# Shaping a minibinder against an S4 domain protein

The target is an RNA-binding S4 domain-containing protein from Sphingorhabdus sp., and the binder is a 94-residue helical miniprotein. All structures and binding effects here are computed, not measured, and may be mistaken.

Target sequence: MPMTAIRIDKLLFFLRIAKSRSLAHSWTYEGHIRVNGRRIEKGSAAVCIGDIVTLPQGEGVLTFKLLAMPLRRGPAIEAKACYQLID

Starting design: SKYQKELERLNLKLFKKFGLSKKQIKRMEKKLDNYRWVLELKIKKGSGKKKSFRGFKKYFKRVVNKHVSSKKIAKKLTKDFNKEIDKIEKRVMQ

Predicted structure:
């Protein structure tokens, strides 16, 4: 059950979407992240299972739904099991 | 929100010009919203603009091809969109 939340900057780092927590933090501060359609303003912003996260990636947009809480920055296969890409 | 509104009006004008149904328009607009937002973000930050315009044109083509069954209409709609987006890009890059 999605009973807990995770900081967006930590989440992006654990999911291997950001190469460092510092980078993830800068993205949130710069207004690059939306959660459930709302722009977030803090790296500490909470994300829950079922939330949809959107951010710029390359030439386009990365959108994903969080399916499970990553507990650490593990291997890529572990990270990818935690979210579902949305087109 | 200035560029997002301009881009939204452009998209709707073209969809109406080509006679797309309300249902087609709604589905495509839902997908295009994030790209309009990201493009405006890049314009206001002053970096990555050209790349974002390119990405938007590519994505628009994919969305149109998915939701518009007539290949002739899809091709012309995409061509017209690219022309209009190029005008906006030129203005932004001045």
């Amino acid at each position: 059950m999605p009973m807990t939340a995770i900081r967006i900057d930590k989440l992006l780092f654990f999911l291997r979407i950001a190469k460092s927590r510092s980078l993830a933090h800068s993205w949130t501060y710069e207004g690059h992240i939306r959660v459930n359609g709302r722009r977030i303003e803090k790296g500490s912003a909470a994300v829950c299972i079922g939330d949809i996260v959107t951010l710029p990636q390359g030439e386009g947009v990365l959108t994903f739904k969080l399916l499970a809480m990553p507990l650490r920055r593990g291997p890529a296969i572990e990270a990818k099991a935690c979210y579902q890409l949305i087109d | 929100s200035k560029y997002q509104k301009e881009l939204e009006r452009l998209n709707l004008k073209l969809f109406k010009k080509f006679g797309l149904s309300k249902k087609q328009i709604k589905r495509m607009e839902k997908k295009l919203d994030n790209y309009r937002w990201v493009l405006e973000l890049k314009i206001k930050k002053g970096s990555g603009k050209k790349k974002s315009f390119r990405g938007f044109k590519k994505y628009f083509k994919r969305v149109v091809n998915k939701h518009v069954s007539s290949k002739k209409i899809a091709k012309k709609l995409t061509k017209d969109f690219n022309k209009e987006i190029d005008k906006i890009e030129k203005r932004v890059m001045q």

Binder helix 2 lays Asn34, Tyr35, Trp37, Val38 and Leu41 across a target surface that includes His32, Thr54, Pro56 and Val61. Helix 3 turns Lys51, Arg54 and Lys58 toward the target's Glu59. Each round makes substitutions in the current lead, initially the starting design. Residues belong to the binder unless marked as the target's.

## Helix 2 and its neighbours on helix 3

Q: Trp37 rests against target His32, Arg34 and Thr54, while Lys45 grazes target Glu30. What do p.Trp37Phe and p.Lys45Asp do?

A: The predicted effect is strongly negative, with no reliable binding pose. A smaller ring may cover less surface, and aspartate may repel the glutamate, but the two cannot be separated.

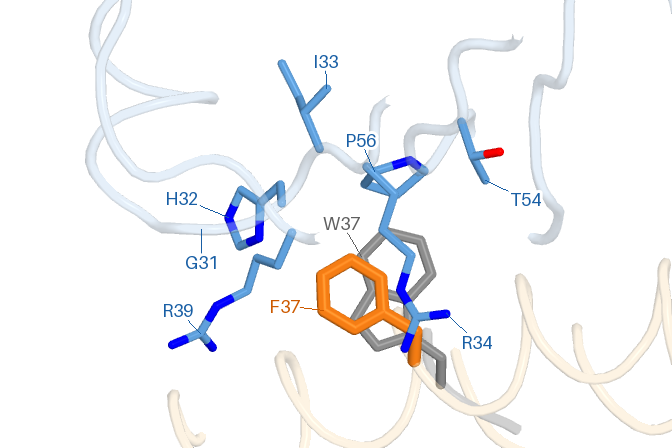
Substitution p.Trp37Phe near target His32, Arg34 and Thr54, with the old side chain gray, the new one orange and target residues blue. In every panel, a dashed line is a polar contact in that particular model; the text goes by what most predictions agree on, which may be fewer bonds.

Q: Tyr35 lies on target Gly60 and Val61, Lys42 brushes target Pro56, and Ser52 just reaches target Glu59. What comes of p.Tyr35His, p.Lys42Phe and p.Ser52His?

A: A large positive effect is predicted, and this becomes the current lead. His35 keeps the contact with target Val61, and Phe42 settles on target Pro56. His52 leans on target Glu59 and hydrogen bonds to the backbone there and at target Gly58. Arg54 stops packing against that glutamate but keeps its salt bridge. Aromatic rings stack well on proline and backbone bonds can steady a loop, so both may help, though no substitution is tested alone.

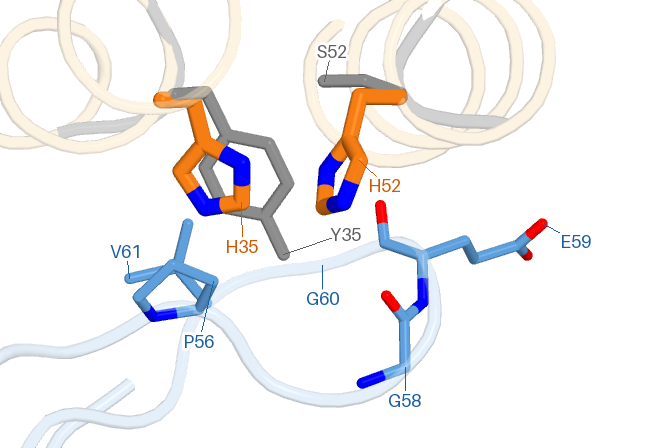
Substitutions p.Ser52His and p.Tyr35His beside target Gly58, Glu59 and Val61.

Q: His35, Leu41 and Phe42 touch target Val61, His32 and Pro56, respectively. How do p.His35Ser, p.Leu41Phe and p.Phe42Tyr fare?

A: Their predicted effect is sharply negative, and the binder has no dependable placement. Serine may fall short of the valine, or the larger rings may crowd the interface.

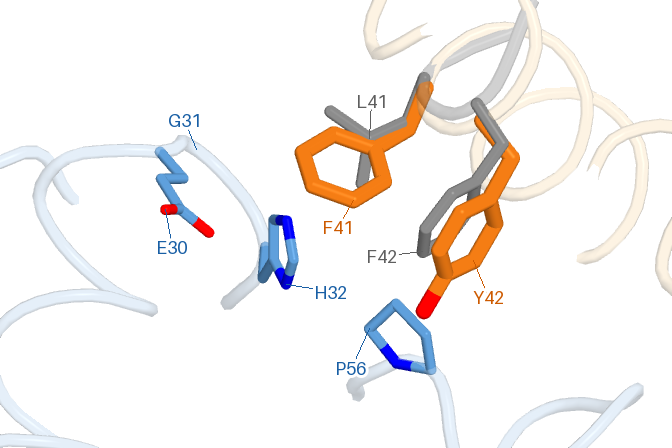
Substitutions p.Leu41Phe and p.Phe42Tyr overlaid on the earlier pose, near target His32 and Pro56.

Q: Lys45 now forms a salt bridge with target Glu30, Tyr59 skims target Asp87, and Arg62 has no stable partner. What about p.Lys45Met, p.Tyr59Thr and p.Arg62Asn?

A: The model finds no convincing pose, a strongly negative effect. Methionine has roughly lysine's length without its charge, so the loss of that salt bridge is a plausible cause.

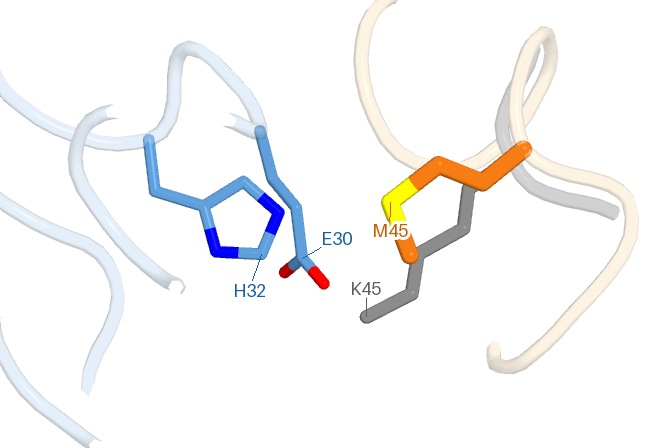
Substitution p.Lys45Met beside target Glu30 and His32.

## The Gly58–Glu59 loop and the adjoining surface

Q: His35 meets target Val61, Lys51 lies along target Gly58 and Glu59, and His52 bonds to their backbone. What follows from p.His35Tyr, p.Lys51Asn and p.His52Pro?

A: The predicted effect is heavily negative, leaving the pose uncertain. Tyrosine was accommodated at 35 in the starting design, so proline is a likelier suspect: it cannot donate hydrogen bonds and can distort a helix.

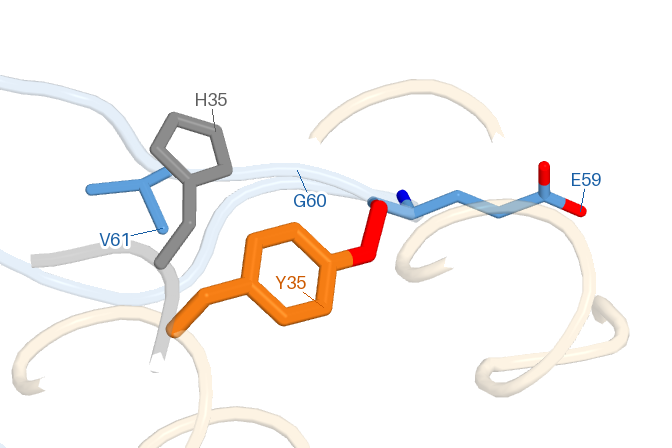
Substitution p.His35Tyr near target Gly60 and Val61.

Q: Val38 nestles against target Pro56 and Val61, and Leu41 against target His32. How are p.Val38Met and p.Leu41Gln received?

A: Here the predicted effect is very negative, and no trustworthy complex emerges. Methionine may be too long for the space, while glutamine makes a hydrophobic contact polar.

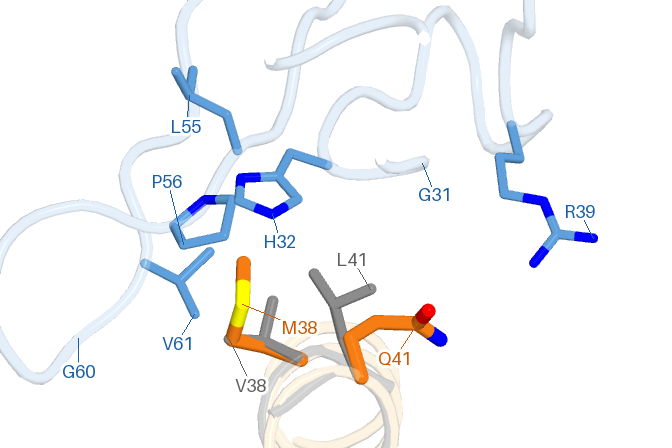
Substitutions p.Val38Met and p.Leu41Gln overlaid on the earlier pose, near target His32, Pro56 and Val61.

Q: Around target Glu59, His52 bonds to the backbone, Gly55 makes slight contact, and Lys58 packs and pairs charges. What happens with p.His52Asn, p.Gly55His and p.Lys58Arg?

A: A large negative effect is predicted. Asn52, His55 and Phe42 all touch the glutamate, His55 also meets target Gly60, and Arg58 retains a salt bridge. However, position 52 loses its backbone bonds, Arg54 its salt bridge, and Lys51 its contact with target Gly58. The added packing apparently cannot replace these.

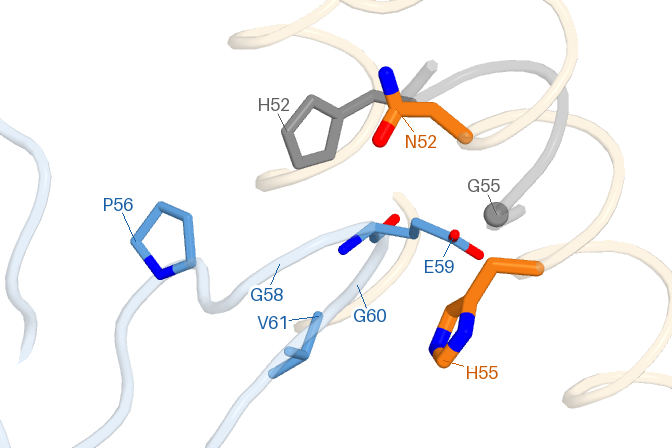
Substitutions p.His52Asn and p.Gly55His beside target Gly58, Glu59 and Gly60.

Q: Glu29 makes no lasting target contact, whereas His52 holds the loop backbone. Where do p.Glu29Met and p.His52Pro lead?

A: They lead to a strongly negative predicted effect and no secure pose. Since only position 52 was engaged with the target, proline is again the likelier cause.

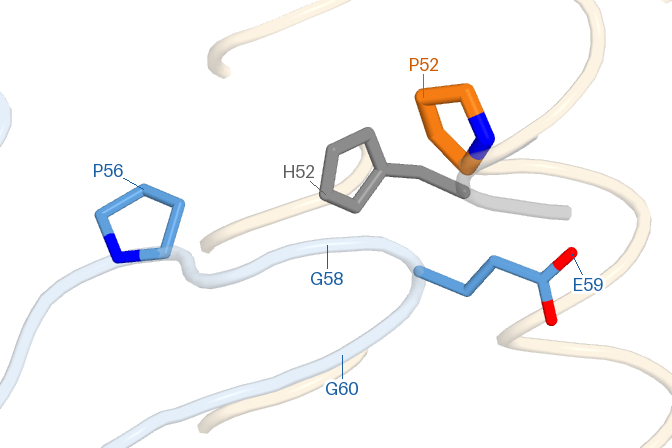
Substitution p.His52Pro near target Gly58 and Glu59.

Q: Leu41 covers target His32, and His52 bonds to target Gly58 and Glu59. What is the result of p.Leu41Ala with p.His52Tyr?

A: The predicted effect is severely negative, with the binder's position unresolved. Alanine may leave a gap, and tyrosine lacks the ring nitrogens that could make histidine's hydrogen bonds.

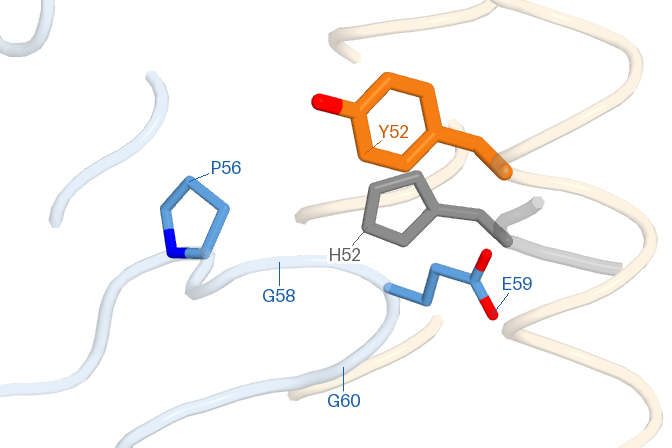
Substitution p.His52Tyr near target Gly58, Glu59 and Gly60.

Q: Phe42 sits on target Pro56, and Arg54 pairs with target Glu59. What do p.Phe42His and p.Arg54Lys bring?

A: Though both are modest chemical changes, the predicted effect is strongly negative. His42 still meets the proline, and Lys45 gains packing and a hydrogen bond with target His32. But Lys54 holds no stable contact, and His52 loses its backbone bonds. Arginine's reach may help hold the loop in place, although the ring change could also matter.

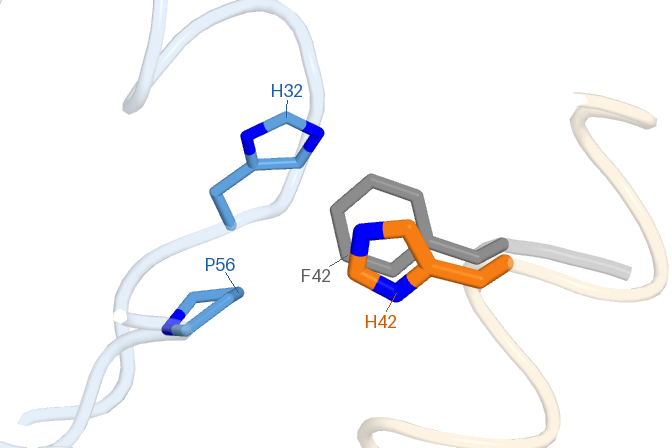
Substitution p.Phe42His near target Pro56 and His32.

## Around Thr54, Asp87 and Glu59

Q: Asn34 presses on target Thr54, and Tyr59 only skims target Asp87. How do p.Asn34Ala and p.Tyr59Arg turn out?

A: The predicted effect is positive, making this the current lead. Ala34 lightly touches target Thr54 and Val61, Arg59 forms a salt bridge with target Asp87, and Lys45 gains a hydrogen bond to target His32. The new charge pair may help, as may alanine's preference for helices, but neither is isolated.

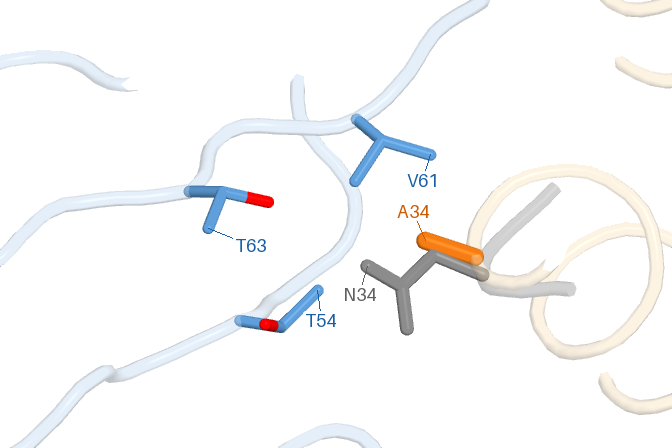
Substitution p.Asn34Ala near target Thr54 and Val61.

Q: Glu29 has no regular target partner, while Lys51 runs along target Gly58 and Glu59. What of p.Glu29Met with p.Lys51Asn?

A: This pair has a negative predicted effect. Met29 remains unengaged, and Asn51 only brushes the glutamate. The shorter side chain may cost some packing, but Met29 could also act indirectly.

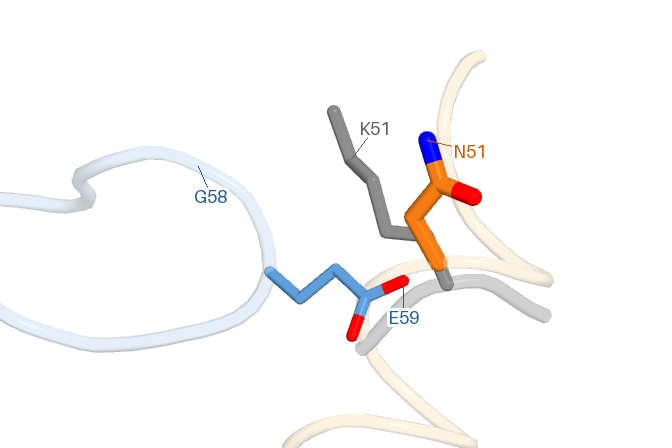
Substitution p.Lys51Asn beside target Gly58 and Glu59.

Q: Gln4, on helix 1, grazes target Arg34, and Lys51 lines the target's loop. What if we make p.Gln4Arg and p.Lys51Gln?

A: No credible pose is found, and the predicted effect is strongly negative. Arg4 might repel the target's arginine, while Gln51 removes a positive charge beside target Glu59.

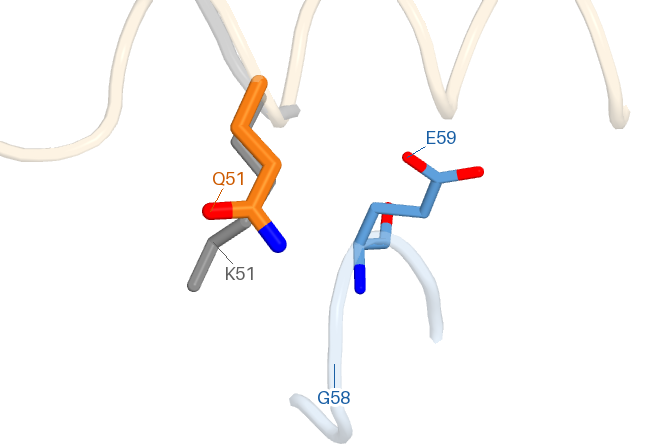
Substitution p.Lys51Gln overlaid on the earlier pose, beside target Gly58 and Glu59.

Q: Leu10 and Ile85 have no consistent target contacts, unlike Lys51 on the loop. What results from p.Leu10Ile, p.Lys51Asn and p.Ile85Leu?

A: The predicted effect is roughly neutral, and the current lead stays. Ile10 and Leu85 remain unengaged, and Asn51 again just reaches target Glu59. Lysine therefore seems dispensable in some settings. The contacts do not explain why this differs from the Met29 pairing.

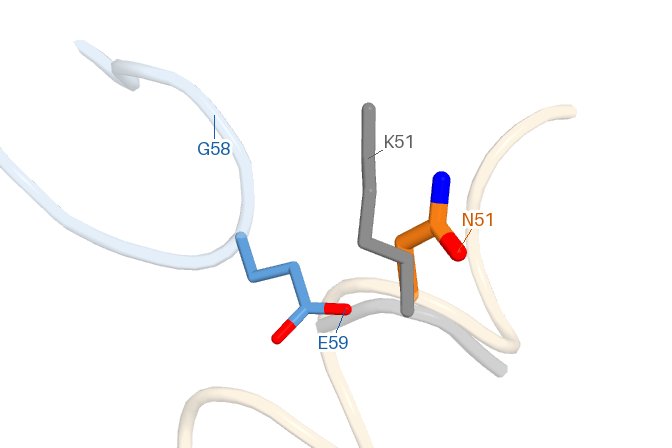
Substitution p.Lys51Asn near target Gly58 and Glu59.

## From Pro56 and its loop to His32

Q: Val38 fits against target Pro56 and Val61, and Gly55 is close to target Glu59. What do p.Val38His and p.Gly55Phe produce?

A: They produce a large negative effect in the model, with no well-defined pose. Both put rings where small residues stood, which suggests crowding.

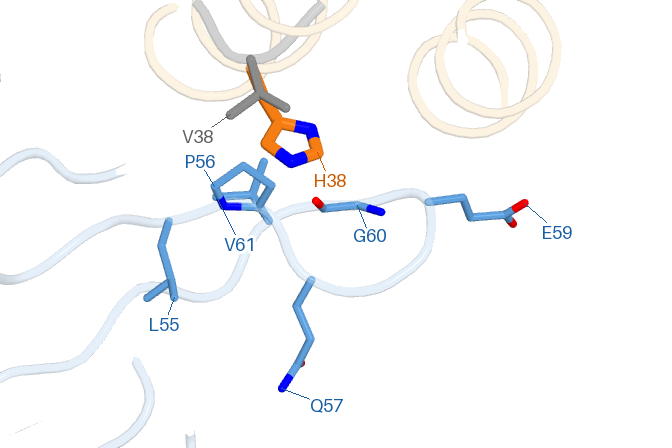
Substitution p.Val38His overlaid on the earlier pose, near target Pro56 and Val61.

Q: Lys51 contacts target Gly58 and Glu59, and His52 now bonds to the backbone of the latter only. How does the design respond to p.Lys51Asn and p.His52Pro?

A: The predicted effect is steeply negative, and the pose is again unreliable. Because Asn51 can be tolerated, the evidence points mainly to proline.

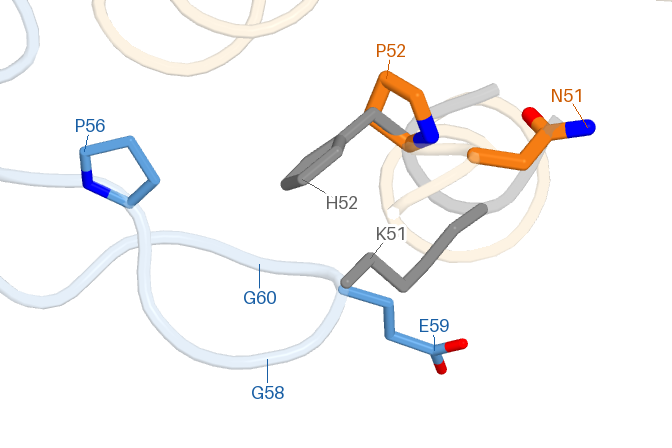
Substitutions p.His52Pro and p.Lys51Asn overlaid on the earlier pose, beside target Gly58 and Glu59.

Q: Gln4 brushes target Arg34, His35 meets target Val61, and Leu41 covers target Gly31 and His32. What follows p.Gln4Lys, p.His35Phe and p.Leu41Asn?

A: A strongly negative effect is computed, without a dependable pose. Asparagine may be too short and polar to stand in for leucine, though either companion could contribute.

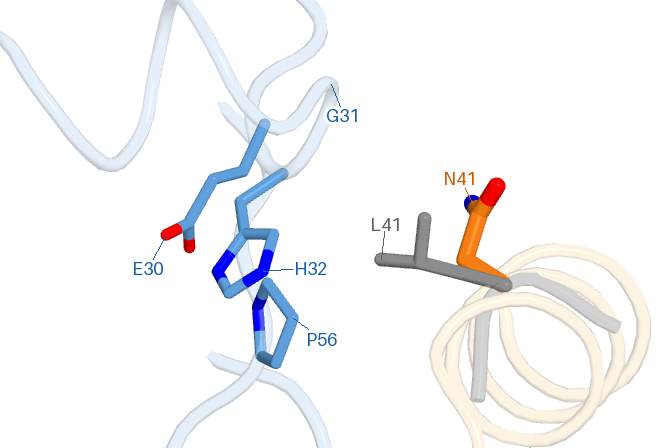
Substitution p.Leu41Asn overlaid on the earlier pose, near target Gly31 and His32.

Q: Lys51 lies along the target's loop, and His52 bonds to its backbone. What do p.Lys51Ala and p.His52Met change?

A: The predicted effect is decidedly negative, and large. Ala51 scarcely reaches target Glu59, and Met52 lies on target Glu59 and Gly60 without the hydrogen bond. Lys45 also loses its links to target Glu30 and His32, suggesting that changes at the loop can unsettle helix 2.

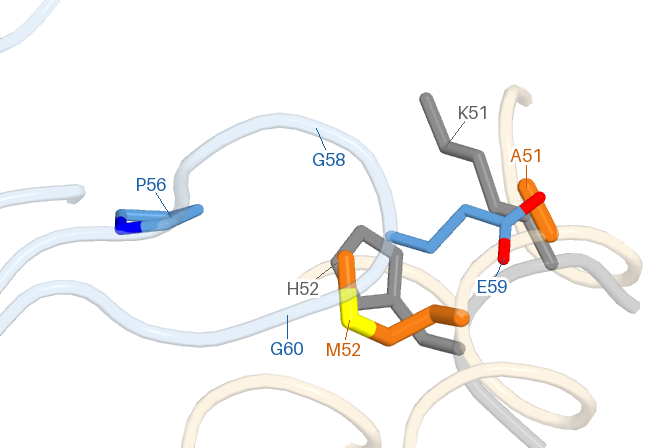
Substitutions p.His52Met and p.Lys51Ala beside target Gly58, Glu59 and Gly60.

Q: Phe42 rests on target Pro56, while Lys45 links to target Glu30 and His32. How do p.Phe42Val and p.Lys45Gln work out?

A: Their predicted effect is very negative, with no firm placement. Valine offers the proline less surface and glutamine cannot form a salt bridge, so either may be responsible.

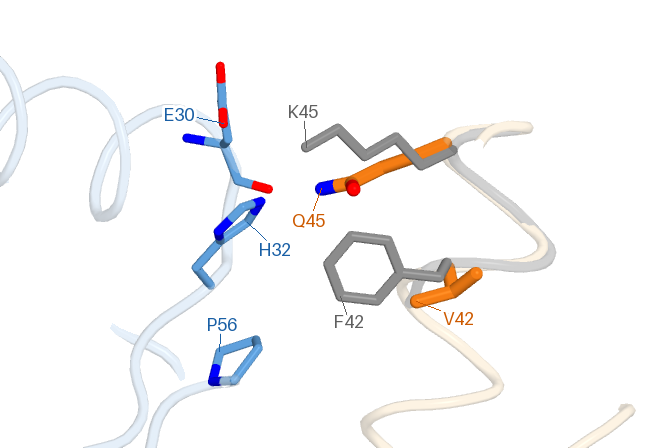
Substitutions p.Lys45Gln and p.Phe42Val overlaid on the earlier pose, near target Glu30, His32 and Pro56.

## The whole interface

The best design carries p.Tyr35His, p.Lys42Phe and p.Ser52His, plus p.Asn34Ala and p.Tyr59Arg. It is predicted to be far better than the start, with a confidently modelled interface.

Final design: SKYQKELERLNLKLFKKFGLSKKQIKRMEKKLDAHRWVLELFIKKGSGKKKHFRGFKKRFKRVVNKHVSSKKIAKKLTKDFNKEIDKIEKRVMQ

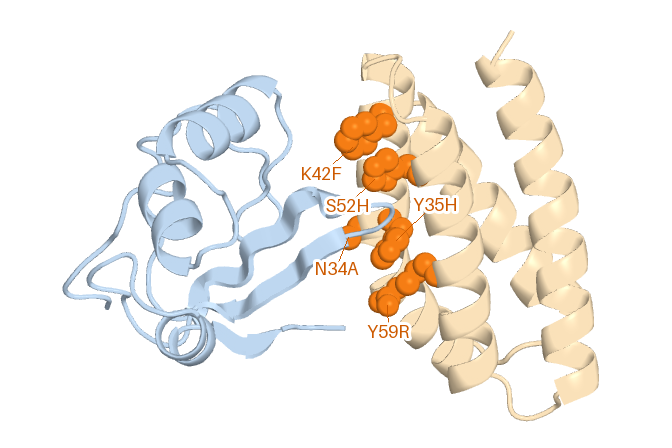
The final complex, with the target pale blue, the binder pale orange and side chains that differ from the start as orange spheres.

Since substitutions always came in groups, preferences at single positions are inferences. On helix 2, the predictions favor closely fitted, largely hydrophobic packing: Trp37 on target Arg34 and Thr54, compact Val38 on target Pro56 and Val61, Leu41 on target Gly31 and His32, and Phe42 on target Pro56. His35 adds contact with target Val61, and a small alanine suffices at 34.

Around that patch, they favor positive charges facing acids: Lys45 with target Glu30, Arg54 and Lys58 with target Glu59, and Arg59 with target Asp87, whose backbone also bonds to Lys31. At 52 they favor a histidine that hydrogen bonds to the loop backbone, while Lys51 appears more negotiable.

The predictions argue against proline or loss of that hydrogen bond at 52, added bulk at 38 or 55, smaller or polar replacements for Leu41, and removing the positive charge at 45.